# Mutating a minibinder against an Aeromonas signal peptidase

The surface this binder covered, on an S26 family signal peptidase from Aeromonas, was a patch of short strands and neighbouring loops, with both hydrophobic and charged side chains. The binder was a 63-residue, three-helix miniprotein.

Target sequence: MTKQHYLLAGTLCAAAIMSTLPSYLVMPISSSVRPSLLIKLSGVTPKKGDYVTFELHNDKLKGGHAFLTKRVGCVAGDTLENRAGAFFCNGDFMVIALDKDGYGRALSQFIFNGIIPANKAFMVGDNPNSYDSRYWGLTPLDNAVYSFPIF

Starting binder: NEEDRREIDPRYKQLARVILKERAKGEDSEKFKDLMEIFASLSPEEKRELERAIERLEREEAQ

The predicted pose of the binder on its target:
Amino acid sequence: MTKQHYLLAGTLCAAAIMSTLPSYLVMPISSSVRPSLLIKLSGVTPKKGDYVTFELHNDKLKGGHAFLTKRVGCVAGDTLENRAGAFFCNGDFMVIALDKDGYGRALSQFIFNGIIPANKAFMVGDNPNSYDSRYWGLTPLDNAVYSFPIF
Amino acid sequence: NEEDRREIDPRYKQLARVILKERAKGEDSEKFKDLMEIFASLSPEEKRELERAIERLEREEAQ
Repeated sequence: MTKQHYLLAGTLCAAAIMSTLPSYLVMPISSSVRPSLLIKLSGVTPKKGDYVTFELHNDKLKGGHAFLTKRVGCVAGDTLENRAGAFFCNGDFMVIALDKDGYGRALSQFIFNGIIPANKAFMVGDNPNSYDSRYWGLTPLDNAVYSFPIF
Repeated sequence: NEEDRREIDPRYKQLARVILKERAKGEDSEKFKDLMEIFASLSPEEKRELERAIERLEREEAQ
């Protein structure tokens, strides 16, 4: 193998990486989370406080599903409580659910009190008006992709 | 003031809004009483943050 083969292979690898880079980027459309640009990193196990990107199936979403970016608020093994619409993770206040969305439509709260089961998390937006686990409940993590905030 | 906007944790600002909205409906409502029990159960640091949020919102309302 000549040095010219190594240089050619290195150039082709760099070009392939640059051509696939946009597929790893996430720009959240709503203002529900603070970062404007994130990069998806497969193989990283999400922890409390991390951002993740996942598909949600829900009849309240246009088309019945959407890809969403949210922050992990409470994880498997943590105690999640709903007291009068206020959600607590291990006794610490997280968020409060609202009665109506921004269009005046009624919102039903997720009701759960107990230990979060394996492979589930409670997802929250950074914006208080985020549509998140306060309303849709616990989210499976096996299809959620860790998303590192760039900006 | 930019400092005023950045000092209040949005989570506690929203909790404060809900508390003030329920108080306006009547202090004998069951939800308002539940919210007061939550407030009483918060840590001292959480109470201070929520109190700051309530005071800020009441000041804004009195403008």

Every structure and binding outcome here was computed, and none was measured. Each trial mutated the parent sequence, meaning the best design so far, and was compared with it. Mutations always refer to the binder.

## Trial 1: L15E and K31Q

L15, in helix 1, rested against target F93 and I96, while K31, in helix 2, only grazed target A84 and D99. L15E and K31Q, applied together, yielded a much looser predicted binder.

No reliable bound arrangement emerged. Pushing a carboxylate against hydrophobic side chains was the likelier problem, though the mutations weren't separated.

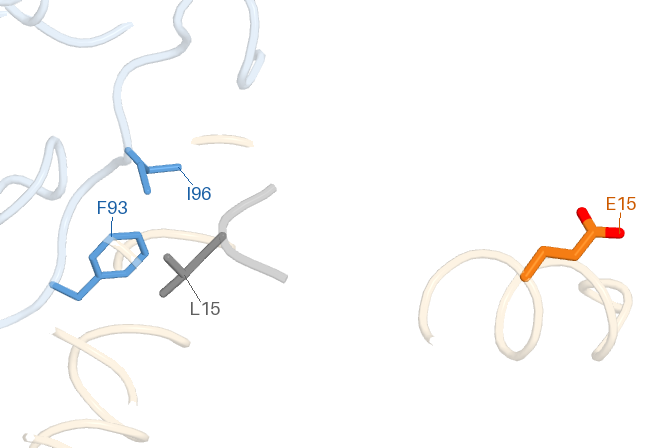
L15E near target F93 and I96, with the old side chain gray, the new one orange and target residues blue. Each close-up shows one of several predicted models, with close polar atoms joined by dashes; the text follows the consensus of the predictions, so the two can differ.

## Trial 2: D28G

D28 sat in a binder loop without lasting target contact. Following D28G, predicted binding was essentially unaltered, and the starting design remained the parent sequence.

Glycine made no steady contact either, so there was probably little to gain or lose.

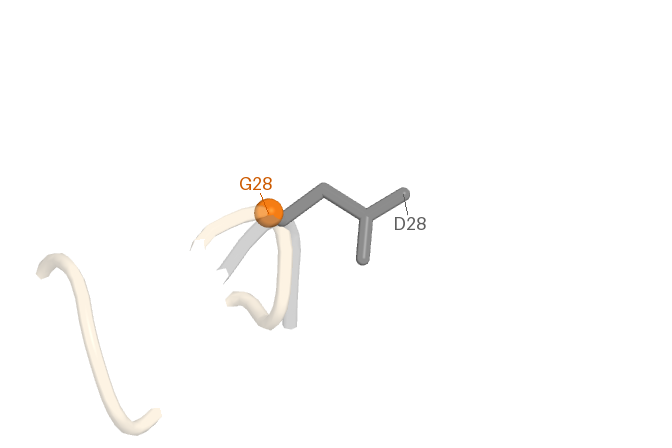
D28G, with no target residue near enough to draw.

## Trial 3: D34N and E46R

D34, in helix 2, brushed target A84. E46, in helix 3, hydrogen-bonded to the backbone of target F93 but lay near the like charge of target D92. Against the parent sequence, the D34N/E46R variant lost on predicted affinity.

N34 settled against A84, and R46 traded the backbone bond for a salt bridge with D92. Those contacts didn't explain the loss.

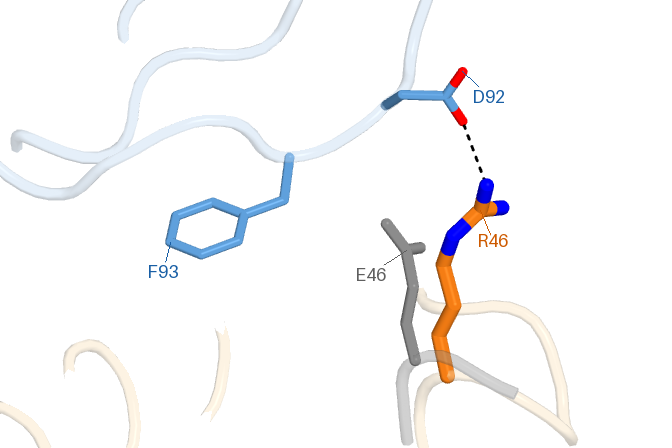
E46R beside target D92 and F93.

## Trial 4: E22D

E22, in helix 1, sat close to another negative charge, target D99. I'd call E22D a loser for predicted binding.

The shorter side chain had no steady target contact, and binder D34 now leaned on target A84. Easing the repulsion should have helped, so perhaps aspartate's poorer helix propensity outweighed it.

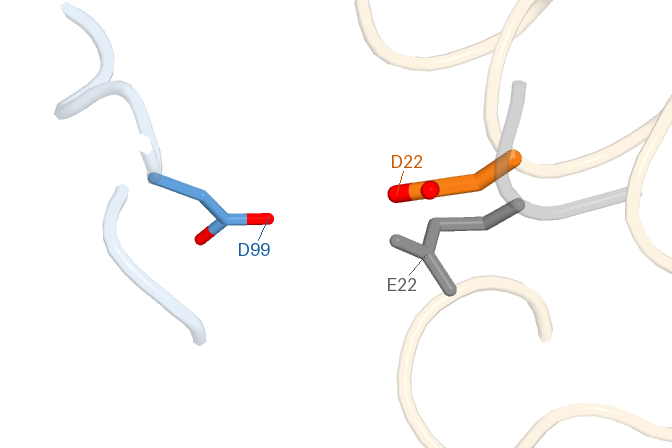
E22D alongside target D99.

## Trial 5: E46R

E46, with its bond to the target F93 backbone and its proximity to target D92, was now mutated alone. E46R yielded a binder predicted to be about equivalent to the parent sequence, and wasn't kept.

The salt bridge with D92 formed again, possibly just offsetting the lost hydrogen bond. That pointed to D34N, alone or in combination, as the trouble in trial 3.

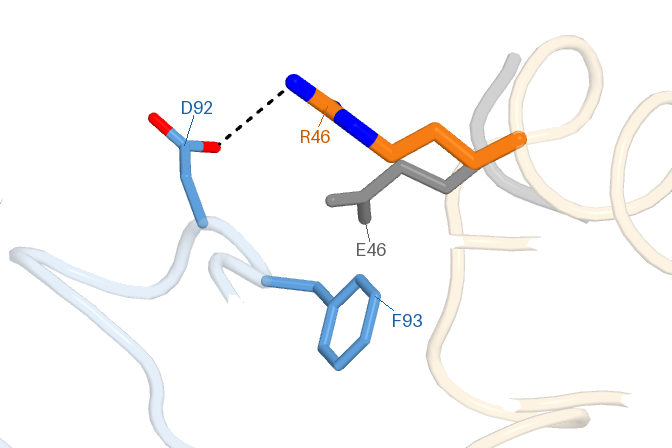
E46R with target D92 and F93.

## Trial 6: K13L and Q14M

In helix 1, K13 had no steady target contact, whereas Q14 lay against target I96, L98 and P128 and hydrogen-bonded to target N129. Following K13L and Q14M, predicted binding was enhanced, and this became the parent sequence.

M14 kept the hydrophobic contacts without the hydrogen bond, and L13 stayed off the target. Methionine plausibly suited that greasy patch better than an amide, although L13 may have contributed indirectly.

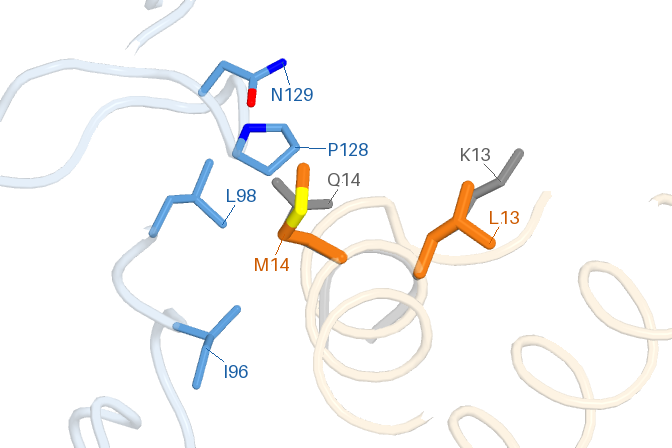
Q14M and K13L, with target I96, L98, P128 and N129.

## Trial 7: Y12R and I38Y

Y12, in helix 1, touched target F93, and I38, in helix 2, lay against target R83 and F88. The Y12R/I38Y variant lost heavily to the parent sequence on predicted affinity.

The model couldn't place it convincingly. Losing an aromatic partner for F93, crowding position 38 with a ring, or both could have been responsible.

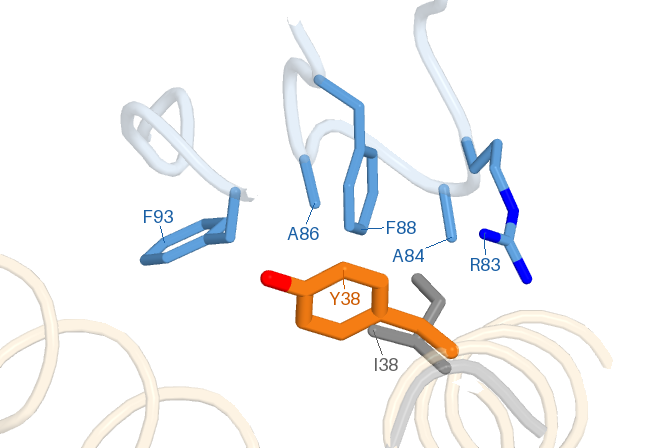
I38Y among target R83, A84, A86, F88 and F93.

## Trial 8: M14D and I38W

M14 covered target I96, L98 and P128, while I38 met target R83 and F88. I'd call M14D with I38W a big loser for predicted binding.

Again there was no dependable docked structure. Aspartate is short and charged, a poor match for a hydrophobic patch, and tryptophan may have been too bulky at 38. Neither could be blamed alone.

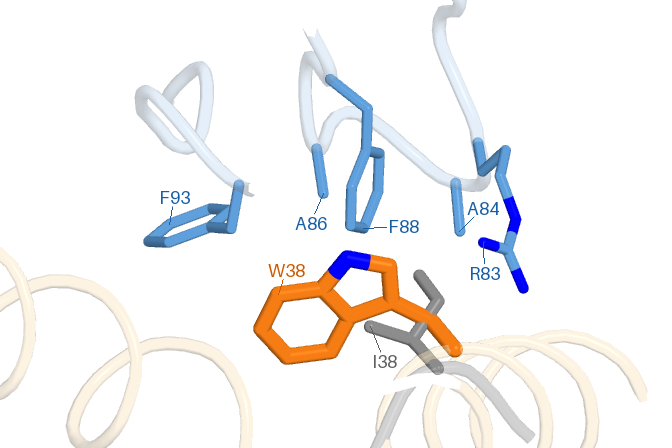
I38W among target R83, A84, A86, F88 and F93.

## Trial 9: V18W and E46K

V18, in helix 1, contacted target I96, and E46 lay near target D92. V18W and E46K, applied together, yielded a far looser binder in the prediction.

Its position on the target was uncertain. Since a positive charge at 46 had been tolerated in trial 5, I suspect tryptophan overfilled valine's space.

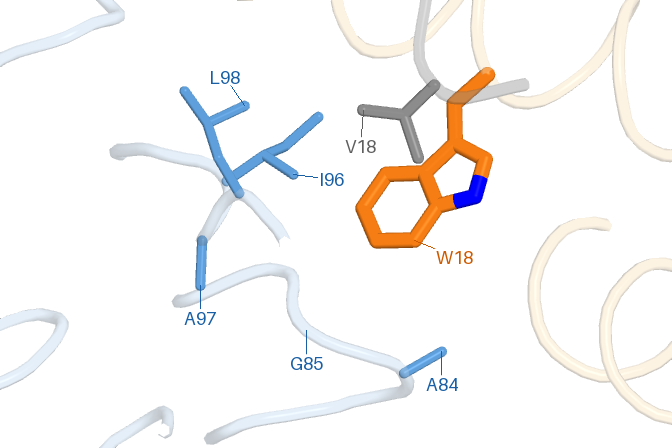
V18W near target A84, G85, I96, A97 and L98.

## Trial 10: Y12F and M14R

Y12 leaned on target F93, and M14 on target I96, L98 and P128. Following Y12F and M14R, predicted binding was sharply reduced.

F12 still met F93. R14 kept I96 and P128 and hydrogen-bonded to target N129, but lost L98, while binder K31 gained a salt bridge with target D99. The new polar contacts apparently couldn't pay for a charge on the hydrophobic patch, though the missing tyrosine hydroxyl may also have mattered.

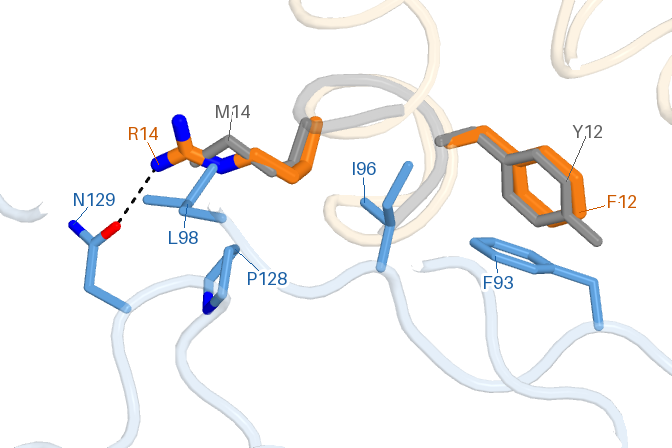
M14R and Y12F, with target F93, I96, L98, P128 and N129.

## Trial 11: M14E

This time M14, still against target I96, L98 and P128, was the only residue mutated. Against the parent sequence, M14E lost on predicted affinity.

Glutamate reached the same residues, so chemistry was the likely difference. Partly burying a carboxylate strips away water, and these nonpolar neighbours offer nothing in return.

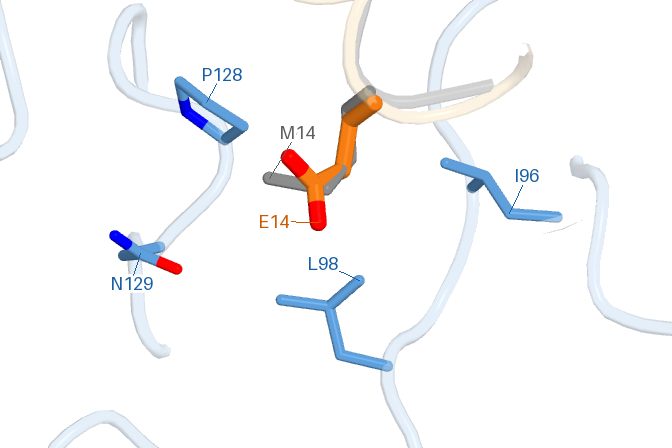
M14E beside target I96, L98, P128 and N129.

## Trial 12: P10G and L35V

P10, in helix 1, sat against target P128, and L35, in helix 2, lightly touched target A84 and I96. I'd call P10G with L35V a heavy loser for predicted binding.

No trustworthy complex came out. Glycine removes proline's ring and rigidity, while valine is shorter than leucine and less comfortable in a helix, so either might have unsettled the interface.

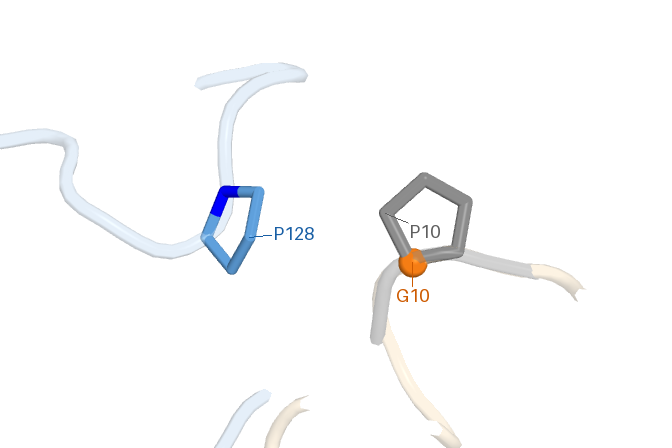
P10G next to target P128.

## Trial 13: R11H and S41W

R11, in helix 1, hydrogen-bonded to the backbone of target F93 and M94, while S41, in helix 2, scarcely reached target R83. R11H and S41W yielded a tighter predicted binder, which became the parent sequence.

H11 nestled against target V95 and P128 and hydrogen-bonded to the backbone of target G125 and D126. W41 lay against R83, a good partner for an aromatic ring. Elsewhere, binder K31 paired with target D99, I38 met target A84, and L42 met target F88. Both new rings plausibly helped, but neither was tested alone.

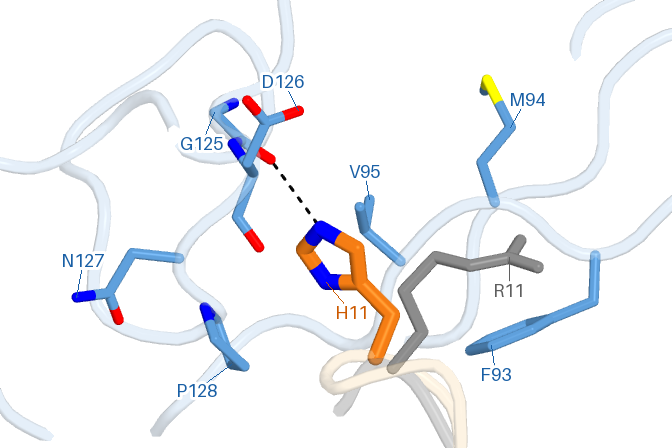
R11H with target F93, M94, V95, G125, D126, N127 and P128.

## Trial 14: I38M

I38 now contacted target R83, A84 and F88. Following I38M, modelled binding was enhanced, and the mutation was carried forward.

M38 kept R83 and F88 but gave up A84, so added contacts weren't the explanation. A flexible, unbranched side chain may simply have fitted better.

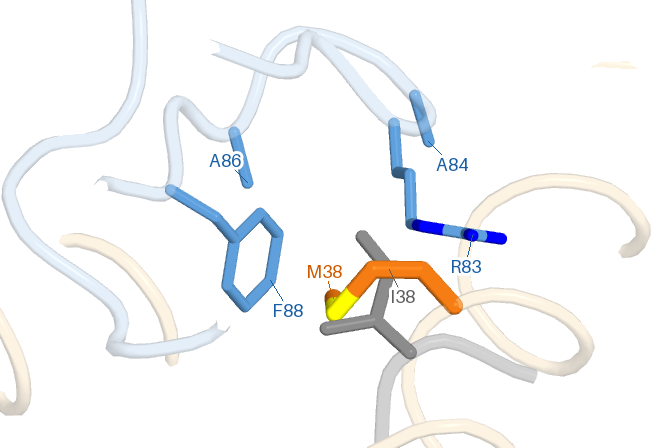
I38M among target R83, A84, A86 and F88.

## Trial 15: E7L and L15N

E7, in the loop before helix 1, grazed target R34, and L15 rested on target F93 and I96. Against the parent sequence, the E7L/L15N variant lost badly on predicted affinity.

It had no credible binding mode. As in trial 1, a polar residue had replaced L15, suggesting that this position needed hydrophobic character, though both trials included another mutation.

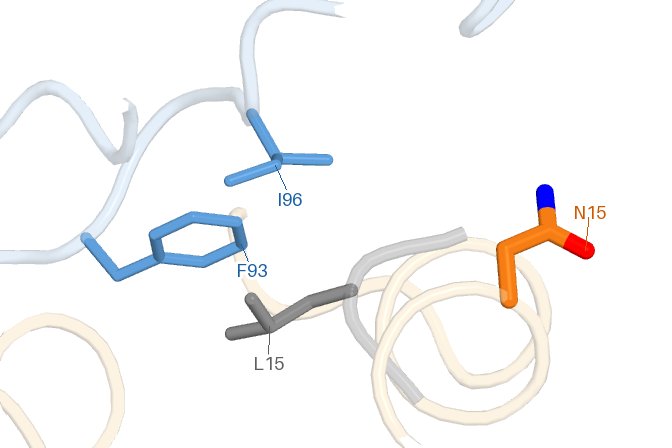
L15N near target F93 and I96.

## Trial 16: V18A and M38L

V18 touched target I96, and M38 touched target R83 and F88. I'd call V18A with M38L a major loser for predicted binding.

A18 hardly reached I96, and L38 retained only F88. Binder L35 also left target A84, and binder E22 no longer sat near target D99. Thinner packing from both helices was the probable cause.

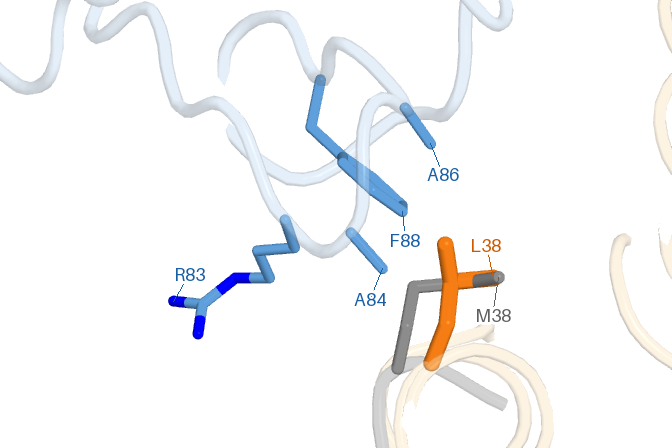
M38L among target R83, A84, A86 and F88.

## Trial 17: E7A

E7 made only glancing contact with target R34. E7A yielded a binder predicted to match the parent sequence, and wasn't kept.

Alanine had no steady target contact, so the glutamate apparently contributed little. That strengthened the suspicion of L15N in trial 15.

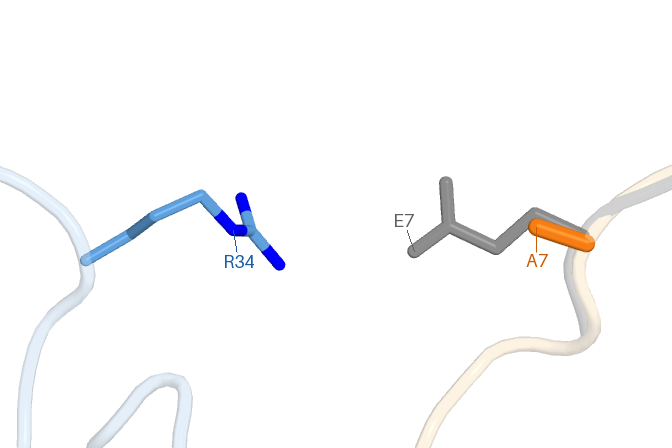
E7A near target R34.

## What this target wants from a binder

The best design came from trial 14. It carried R11H, K13L, Q14M, I38M and S41W, had a confidently modelled interface, and was predicted to bind far better than the start.

Final binder: NEEDRREIDPHYLMLARVILKERAKGEDSEKFKDLMEMFAWLSPEEKRELERAIERLEREEAQ

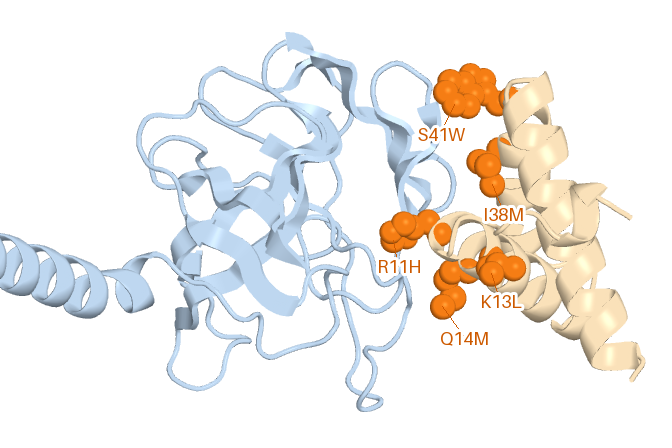
The whole final complex, with the target pale blue, the binder pale orange and side chains that differ from the start as orange spheres.

The predictions favored a largely hydrophobic helix 1 face over target F93, I96, L98 and P128: proline at 10, an aromatic at 12, methionine at 14, leucine at 15 and valine at 18. Histidine at 11 combined packing with hydrogen bonds to the target's G125 and D126 backbone.

From helix 2, they favored flexible methionine at 38 against target R83 and F88, and tryptophan at 41 across target E81, R83, F88 and G91, supported by binder L35 and L42. Only methionine at 14 and 38 had support from single mutations, so the other preferences are more tentative.

The predictions argued against charge at 14 and, from paired mutations, against polar residues at 15, large rings at 18 or 38, and shrinking V18. Binder positions 7 and 28 tolerated small residues. Binder K31 ended up paired with target D99, but removing the like-charge pairings at binder 22 and 46 brought no predicted gain, so well-fitted packing looked like the better investment.